# Design review: a nanobody against a DUF3888 domain-containing protein

This site on a DUF3888 domain-containing protein poses a mixed chemical problem. A glutamate-rich helix end and loop lie beside hydrophobic side chains and exposed backbone, so a binder must cover nonpolar surface without stranding charges or hydrogen-bonding groups.

Target sequence: MIERLIEPISKTIEEHDEPKLWNRGFEKIVKIKKDQTNNVFYVTVQVQTFEGAHNPPYGEETITFQIRGNEINVSNYQHREIPEAEWSKLELR

Starting nanobody: QLQLVESGGGLVQAGGSMRLSCAASRNFDYFWYGWHRQAPGKQRELVAKIGIRKAYYADSVKGRFTISRDNTKNTVYLQMNSLKVEDTAVYYCAAFDQGINREYWGQGTQVTVSS

Predicted complex (target, then binder):
Amino acid sequence: MIERLIEPISKTIEEHDEPKLWNRGFEKIVKIKKDQTNNVFYVTVQVQTFEGAHNPPYGEETITFQIRGNEINVSNYQHREIPEAEWSKLELR
Amino acid sequence: QLQLVESGGGLVQAGGSMRLSCAASRNFDYFWYGWHRQAPGKQRELVAKIGIRKAYYADSVKGRFTISRDNTKNTVYLQMNSLKVEDTAVYYCAAFDQGINREYWGQGTQVTVSS
């Protein structure tokens, strides 16, 4: 399931902003919800983004995907620029 | 393991055009390519970057440069039009290999724009 989201994560980020880097395998699964009536999963993931050579600006992208069989759609997107006060807590490696 | 090889640089007159190519030595999971440049005595700067579909350009090159990619050849291009003396620099290709979260750089190709 997570491997199916790697390209959708990058597409979603670049369509709402610009192409940005993020580390595969560092995505955080925030929430998984199943709608059993409609056989749909809602998966919320969070990634931290950076520019080349892990340079700022840093971003926190929170994306909810609606997954129905082979269909993956974005149902919610939230971006937060990570303020310098929080840079010591970044998980870029 | 991954190598990036730039080509297409050289000498060109102001107002001219040039196309740079950057070939990756293997296919990999990636969503980002970039072109950077470094003029003598200056810091390396981003010129253009491209994700899956969308490109971004530094203000100094908007409307003159176009980045593109051909995934069947693992190659990224920089089309440079209306070249200015200020575009003179060593141009570096960069790629991010999402499979191992590693950034790679080419050795660079010289572009010299004469007046």

Every structure and binding verdict here comes from computation rather than experiment. Numbering is sequential along each chain, and all mutations are in the binder, each variant being built on the best design so far.

## F96R and E103H

In CDR3, F96 rests against target L21 and F50, while E103 touches target G52 and hydrogen-bonds to the A53 backbone. The pair is flagged for a large predicted affinity loss. No reliable pose emerges; placing a charge against hydrophobic side chains is one plausible cause.

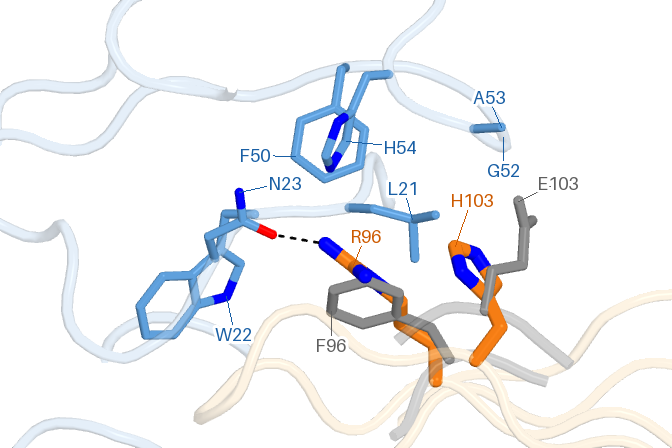
F96R and E103H near target L21, F50 and G52, with old side chains gray, new ones orange and target residues blue. The close-ups each come from a single predicted structure, whose polar contacts are dashed; the discussion ignores those that don't recur across predictions.

## I52R

I52 in CDR2 lies against target S10 and K11, its backbone hydrogen-bonded to target E14. In silico, affinity falls far below that of the starting design. The binding geometry is uncertain, but arginine may be repelled by the target lysine.

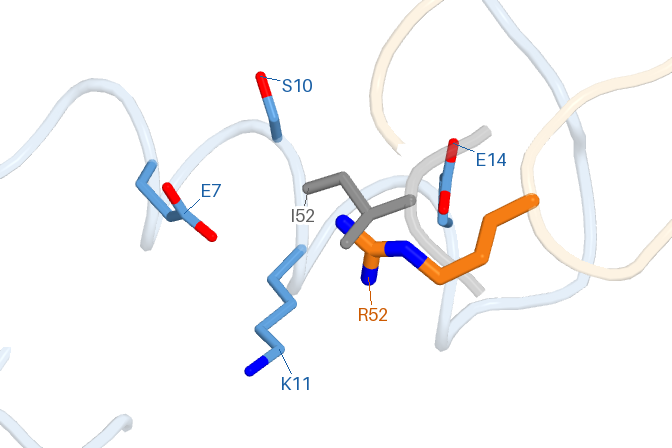
I52R beside target S10, K11 and E14.

## G51W

G51 in CDR2 only grazes target E14 and P19. Our calculations indicate that tryptophan strongly disfavors complex formation. No dependable structure results, perhaps because there is no room for its rings.

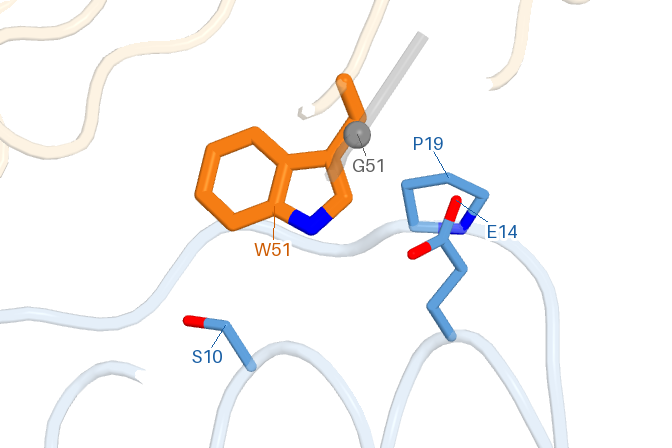
G51W near target S10, E14 and P19.

## I52T and Q98Y

I52 contacts target S10 and K11, while Q98 in CDR3 touches target W22 and hydrogen-bonds to its backbone. The flag here is a predicted loss of affinity. The pose is unresolved, and either reduced nonpolar contact or loss of the glutamine amide could be responsible.

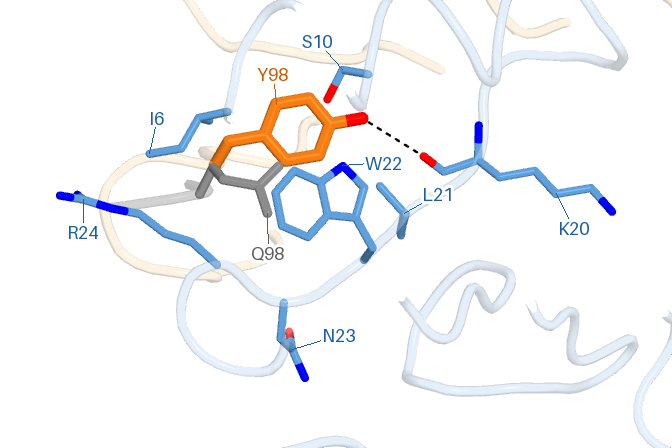
Q98Y near target L21, W22 and R24.

## I52L and Y56F

Within CDR2, I52 meets target S10 and K11, and Y56 leans on target E18. Modelled affinity is on par with the starting design, which is retained. L52 keeps the target K11 contact and E14 hydrogen bond but leaves S10, and F56 still meets target E18. The tyrosine hydroxyl appears dispensable.

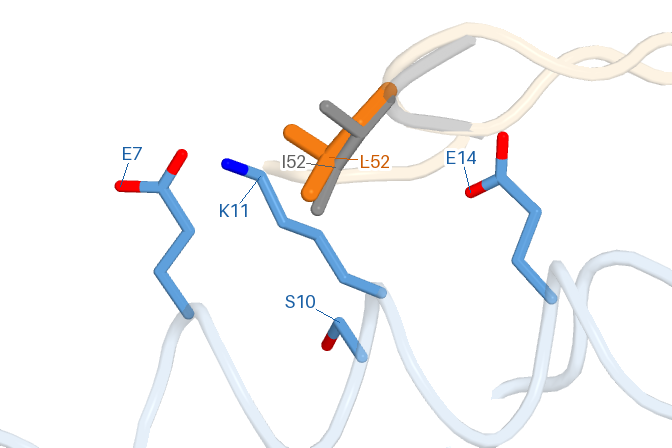
I52L beside target S10, K11 and E14.

## N101Y

N101 in CDR3 sits against target N23 and R24, hydrogen-bonding to the latter's backbone. Tyrosine is calculated to make complex formation much less favorable. The binder cannot be placed reliably; a bulky ring probably cannot reproduce the short amide's fit.

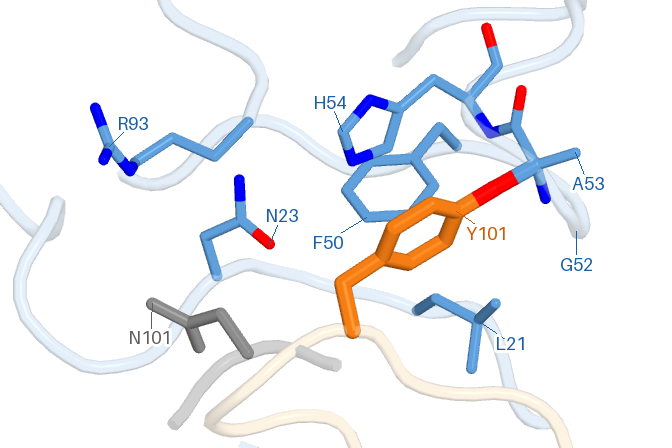
N101Y near target N23, F50 and H54.

## F31I and F96E

F31 in CDR1 touches target E7, and F96 covers target L21 and F50. This pair draws a flag for a steep predicted drop in affinity. No trustworthy pose is available. Burying glutamate on a hydrophobic patch is probably costly, though F31I may contribute.

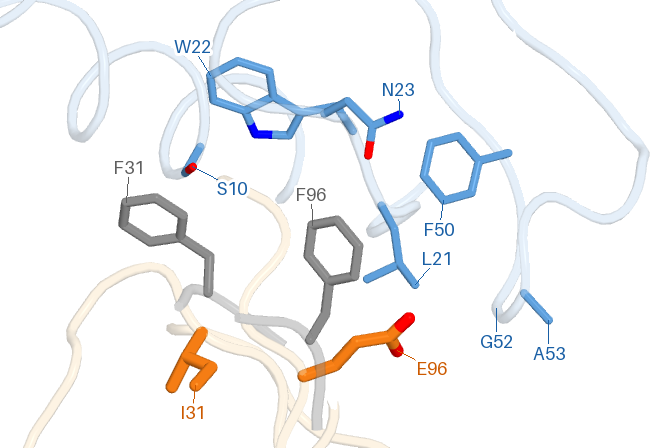
F31I and F96E with target S10, L21 and F50.

## K54E and N101D

K54 in CDR2 hydrogen-bonds with target E14 and the D17 backbone, and N101 with the target R24 backbone. In silico, affinity declines sharply. The new contacts are uncertain, but two added carboxylates plausibly suit this acidic site poorly.

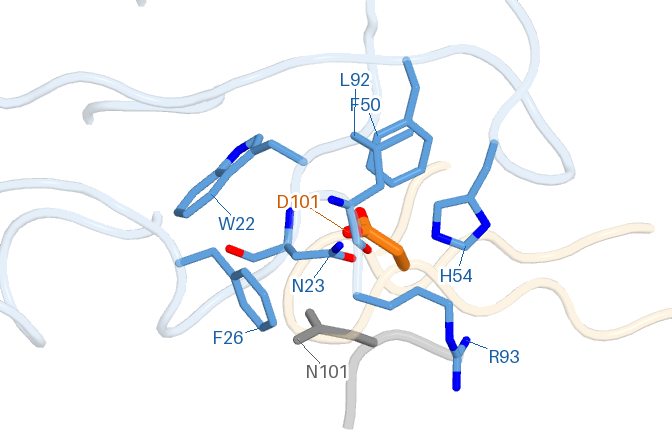
N101D, laid onto the earlier design's pose, near target W22, N23 and F26.

## Q98R and G99S

Q98 bonds to the target W22 backbone, and its CDR3 neighbor G99 brushes target R24. Our calculations weigh heavily against this complex and yield no clear pose. Losing either the amide or glycine's backbone freedom could disturb the loop.

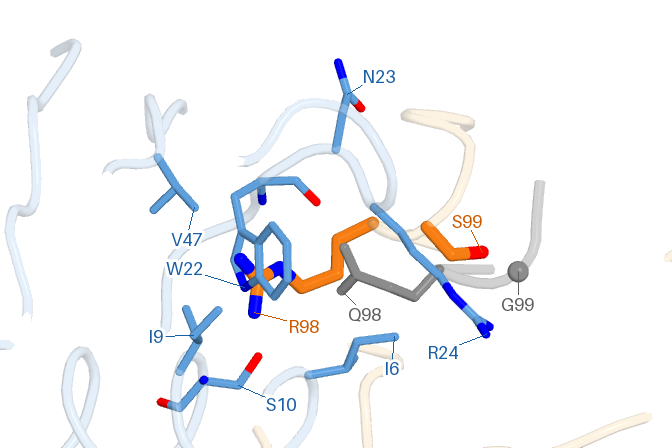
Q98R and G99S, laid onto the earlier design's pose, near target I6, W22 and R24.

## W32R

W32 in CDR1 packs against target P19 and L21. The mutation is flagged for a predicted affinity gain and is carried forward. R32 keeps the target L21 contact, gives up P19 and hydrogen-bonds to S10. Arginine likely suits this boundary by combining a nonpolar stem with a polar tip.

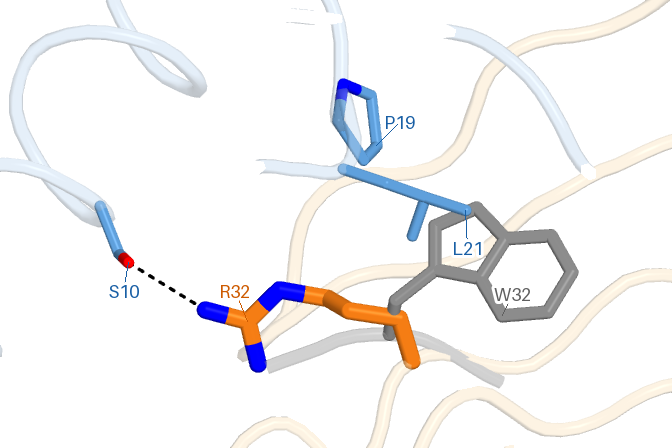
W32R with target S10, P19 and L21.

## F96Y and E103Q

F96 still covers target L21 and F50, and E103 meets target G52 and A53. Computed affinity drops far below that of the best design so far. Without a settled pose the cause is unclear, although the added hydroxyl may be buried without a partner.

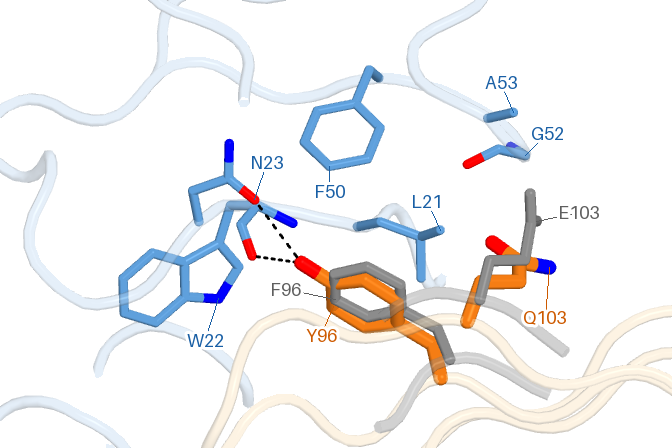
F96Y and E103Q near target L21, F50 and A53.

## F96W and E103Y

The same residues change: F96 on target L21 and F50, and E103 by target G52 and A53. Our calculations indicate that the pair favors complex formation, and both join W32R. W96 retains its partners, while Y103 packs against target L21, G52 and A53. Broader aromatic coverage may outweigh the lost hydrogen bonds from binder E103 and K49 to the target backbone, but neither mutation can be credited alone.

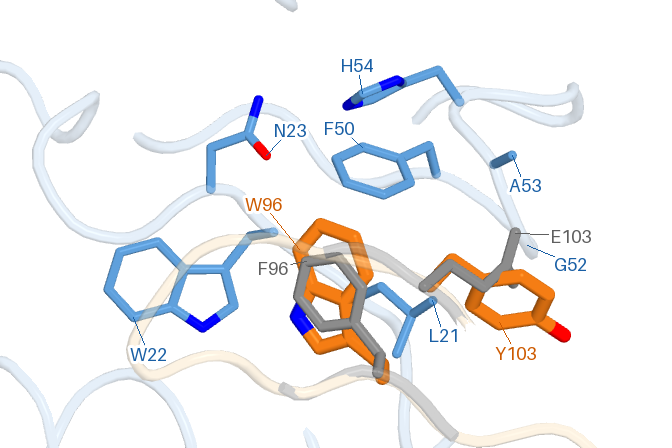
F96W and E103Y near target L21, F50, G52 and A53.

## R53I and Y56N

In CDR2, R53 forms a salt bridge with target E15 and a backbone hydrogen bond to E14, while Y56 touches target E18. The flag is a predicted gain in affinity, so both mutations are kept.

I53 preserves the hydrogen bond and lies along target K11, E14 and E15, while N56 touches target E18 and P19. Binder Y103 leaves target A53, but binder R32 gains a salt bridge to target E51, plus packing and a backbone hydrogen bond at P19. These additions may more than repay the lost E15 bridge, with each mutation's share unknown.

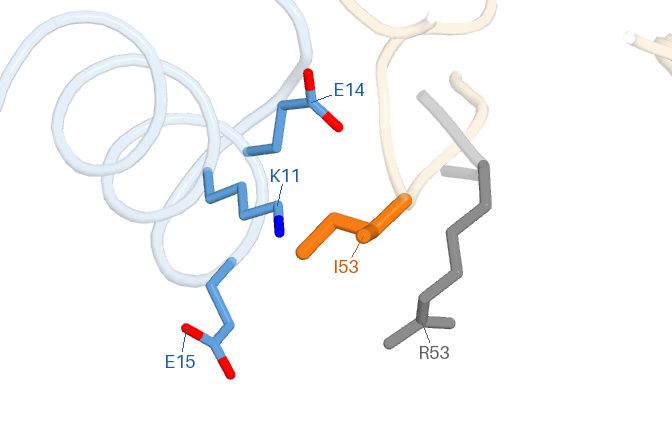
R53I beside target K11, E14 and E15.

## K54R and G99L

K54 packs and hydrogen-bonds at target E14, and G99 scarcely reaches target R24. In silico, affinity declines relative to the best design so far. R54 adds contacts with target E15 and P19, and L99 meets target R24. However, binder R32 trades target P19 and E51 for S10, which may cost more than the new packing returns.

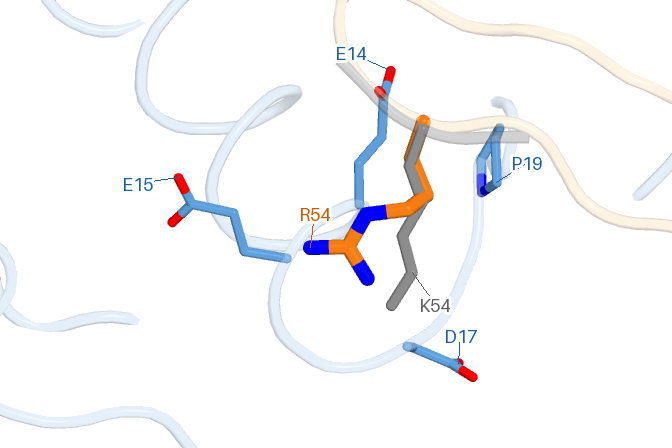
K54R near target E14, E15, D17 and P19.

## Y30L and R32H

In CDR1, Y30 has no consistent target contact, while R32 engages target P19, L21 and E51. The pair is calculated to be neutral toward complex formation and is not adopted. H32 lacks the salt bridge but packs against target P19 and L21 and bonds to the K20 backbone. Among other shifts, binder F31 gains target I6 and E7, so gains and losses seem to balance.

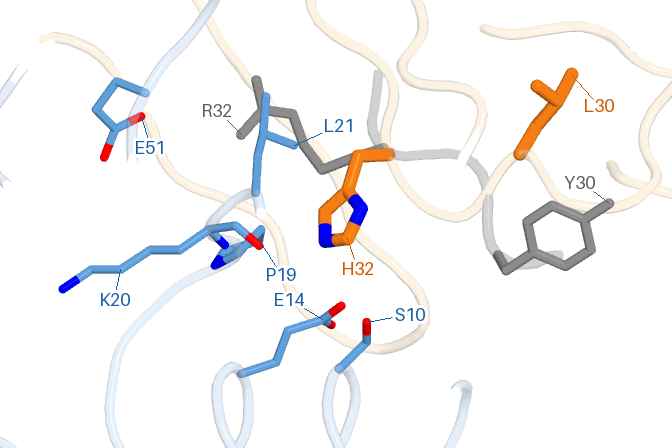
Y30L and R32H with target P19, K20, L21 and E51.

## G99L

G99, at the fringe of target R24, now changes alone. It is flagged for a large predicted affinity loss. L99 packs against that arginine, and binder R32 again exchanges target P19 and E51 for S10. Leucine is thus enough to produce this shift, possibly by reshaping CDR3, and K54R may have softened the earlier loss.

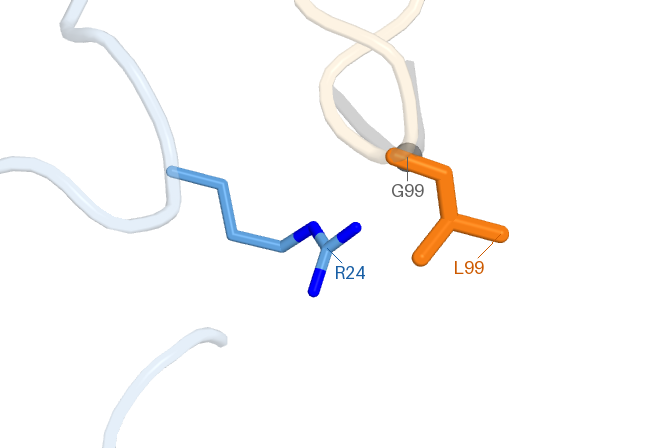
G99L beside target R24.

## W96V and G99E

W96 spans target L21 and F50, while G99 makes only glancing contact with target R24. Modelled affinity falls steeply. V96 no longer reaches target F50, E99 touches target I6, and binder D29 comes near the like-charged target E7. Reduced hydrophobic coverage and the loss of glycine could both matter.

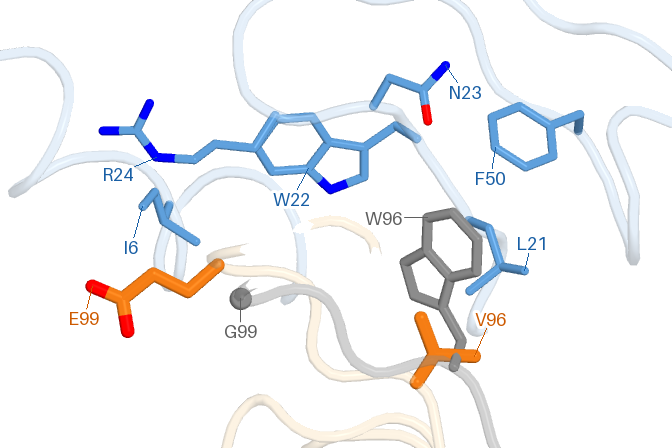
W96V and G99E with target I6, L21, R24 and F50.

## R32K and N101V

R32 bonds to the target P19 backbone and pairs with target E51, while N101 bonds to the target R24 backbone. Our calculations strongly disfavor this complex, leaving its geometry undetermined. Valine cannot make asparagine's side-chain hydrogen bond, a plausible cause, though lysine may also substitute poorly.

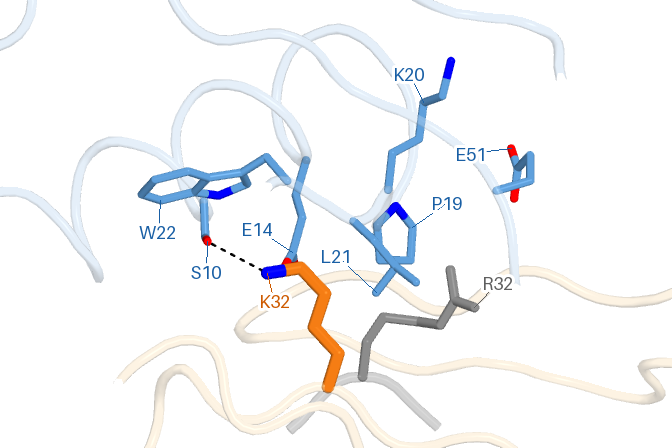
R32K near target P19, L21 and E51.

## I50T and K54G

In CDR2, I50 lightly touches target P19, and K54 packs and hydrogen-bonds at target E14. The pair is flagged for much weaker predicted binding. No convincing pose appears; the smaller residues may loosen the loop that presents the binder's backbone to the helix.

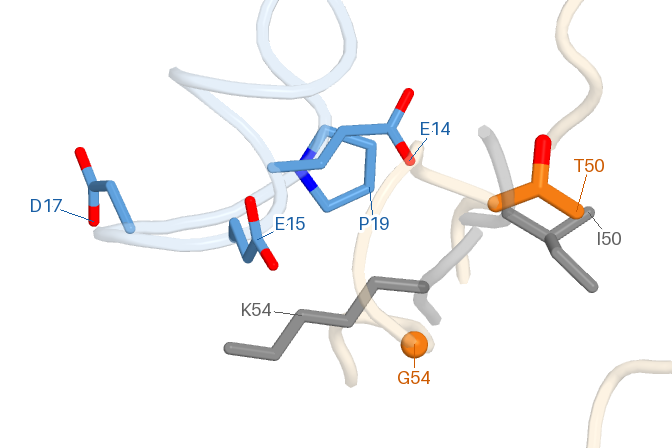
I50T and K54G, laid onto the earlier design's pose, near target E14, D17 and P19.

## W32R, R53I, Y56N, F96W and E103Y together

The best design overall carries these five mutations. It has a confidently modelled interface and is predicted to bind far better than the starting nanobody.

Final sequence: QLQLVESGGGLVQAGGSMRLSCAASRNFDYFRYGWHRQAPGKQRELVAKIGIIKANYADSVKGRFTISRDNTKNTVYLQMNSLKVEDTAVYYCAAWDQGINRYYWGQGTQVTVSS

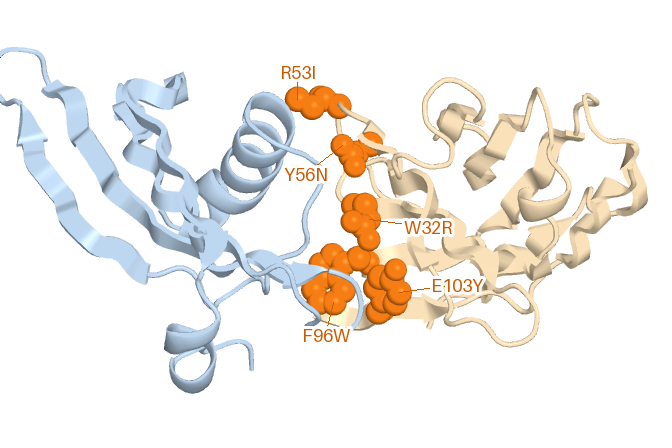
The final complex, with the target pale blue, the binder pale orange and side chains that differ from the start as orange spheres.

## What this target wants

The predictions favor aromatic coverage of target L21, F50 and G52, supplied jointly by binder W96 and Y103. At binder position 32 they favor a side chain that both packs and hydrogen-bonds: arginine, with histidine comparable alongside Y30L.

Along the target helix, the favored design has aliphatic residues at binder positions 52 and 53, and the backbone of positions 52 to 54 hydrogen-bonds to target E14. Binder K49, never mutated, bridges target E18 and E51, with binder N56 packing nearby. The amides of binder Q98 and N101 engage the target backbone at W22 and R24.

The predictions argue most directly against bulk at binder G51, G99 and N101, and against arginine at position 52. Charged residues, valine or tyrosine at position 96 and replacements of K54 or Q98 also look best avoided, although that evidence comes only from paired mutations.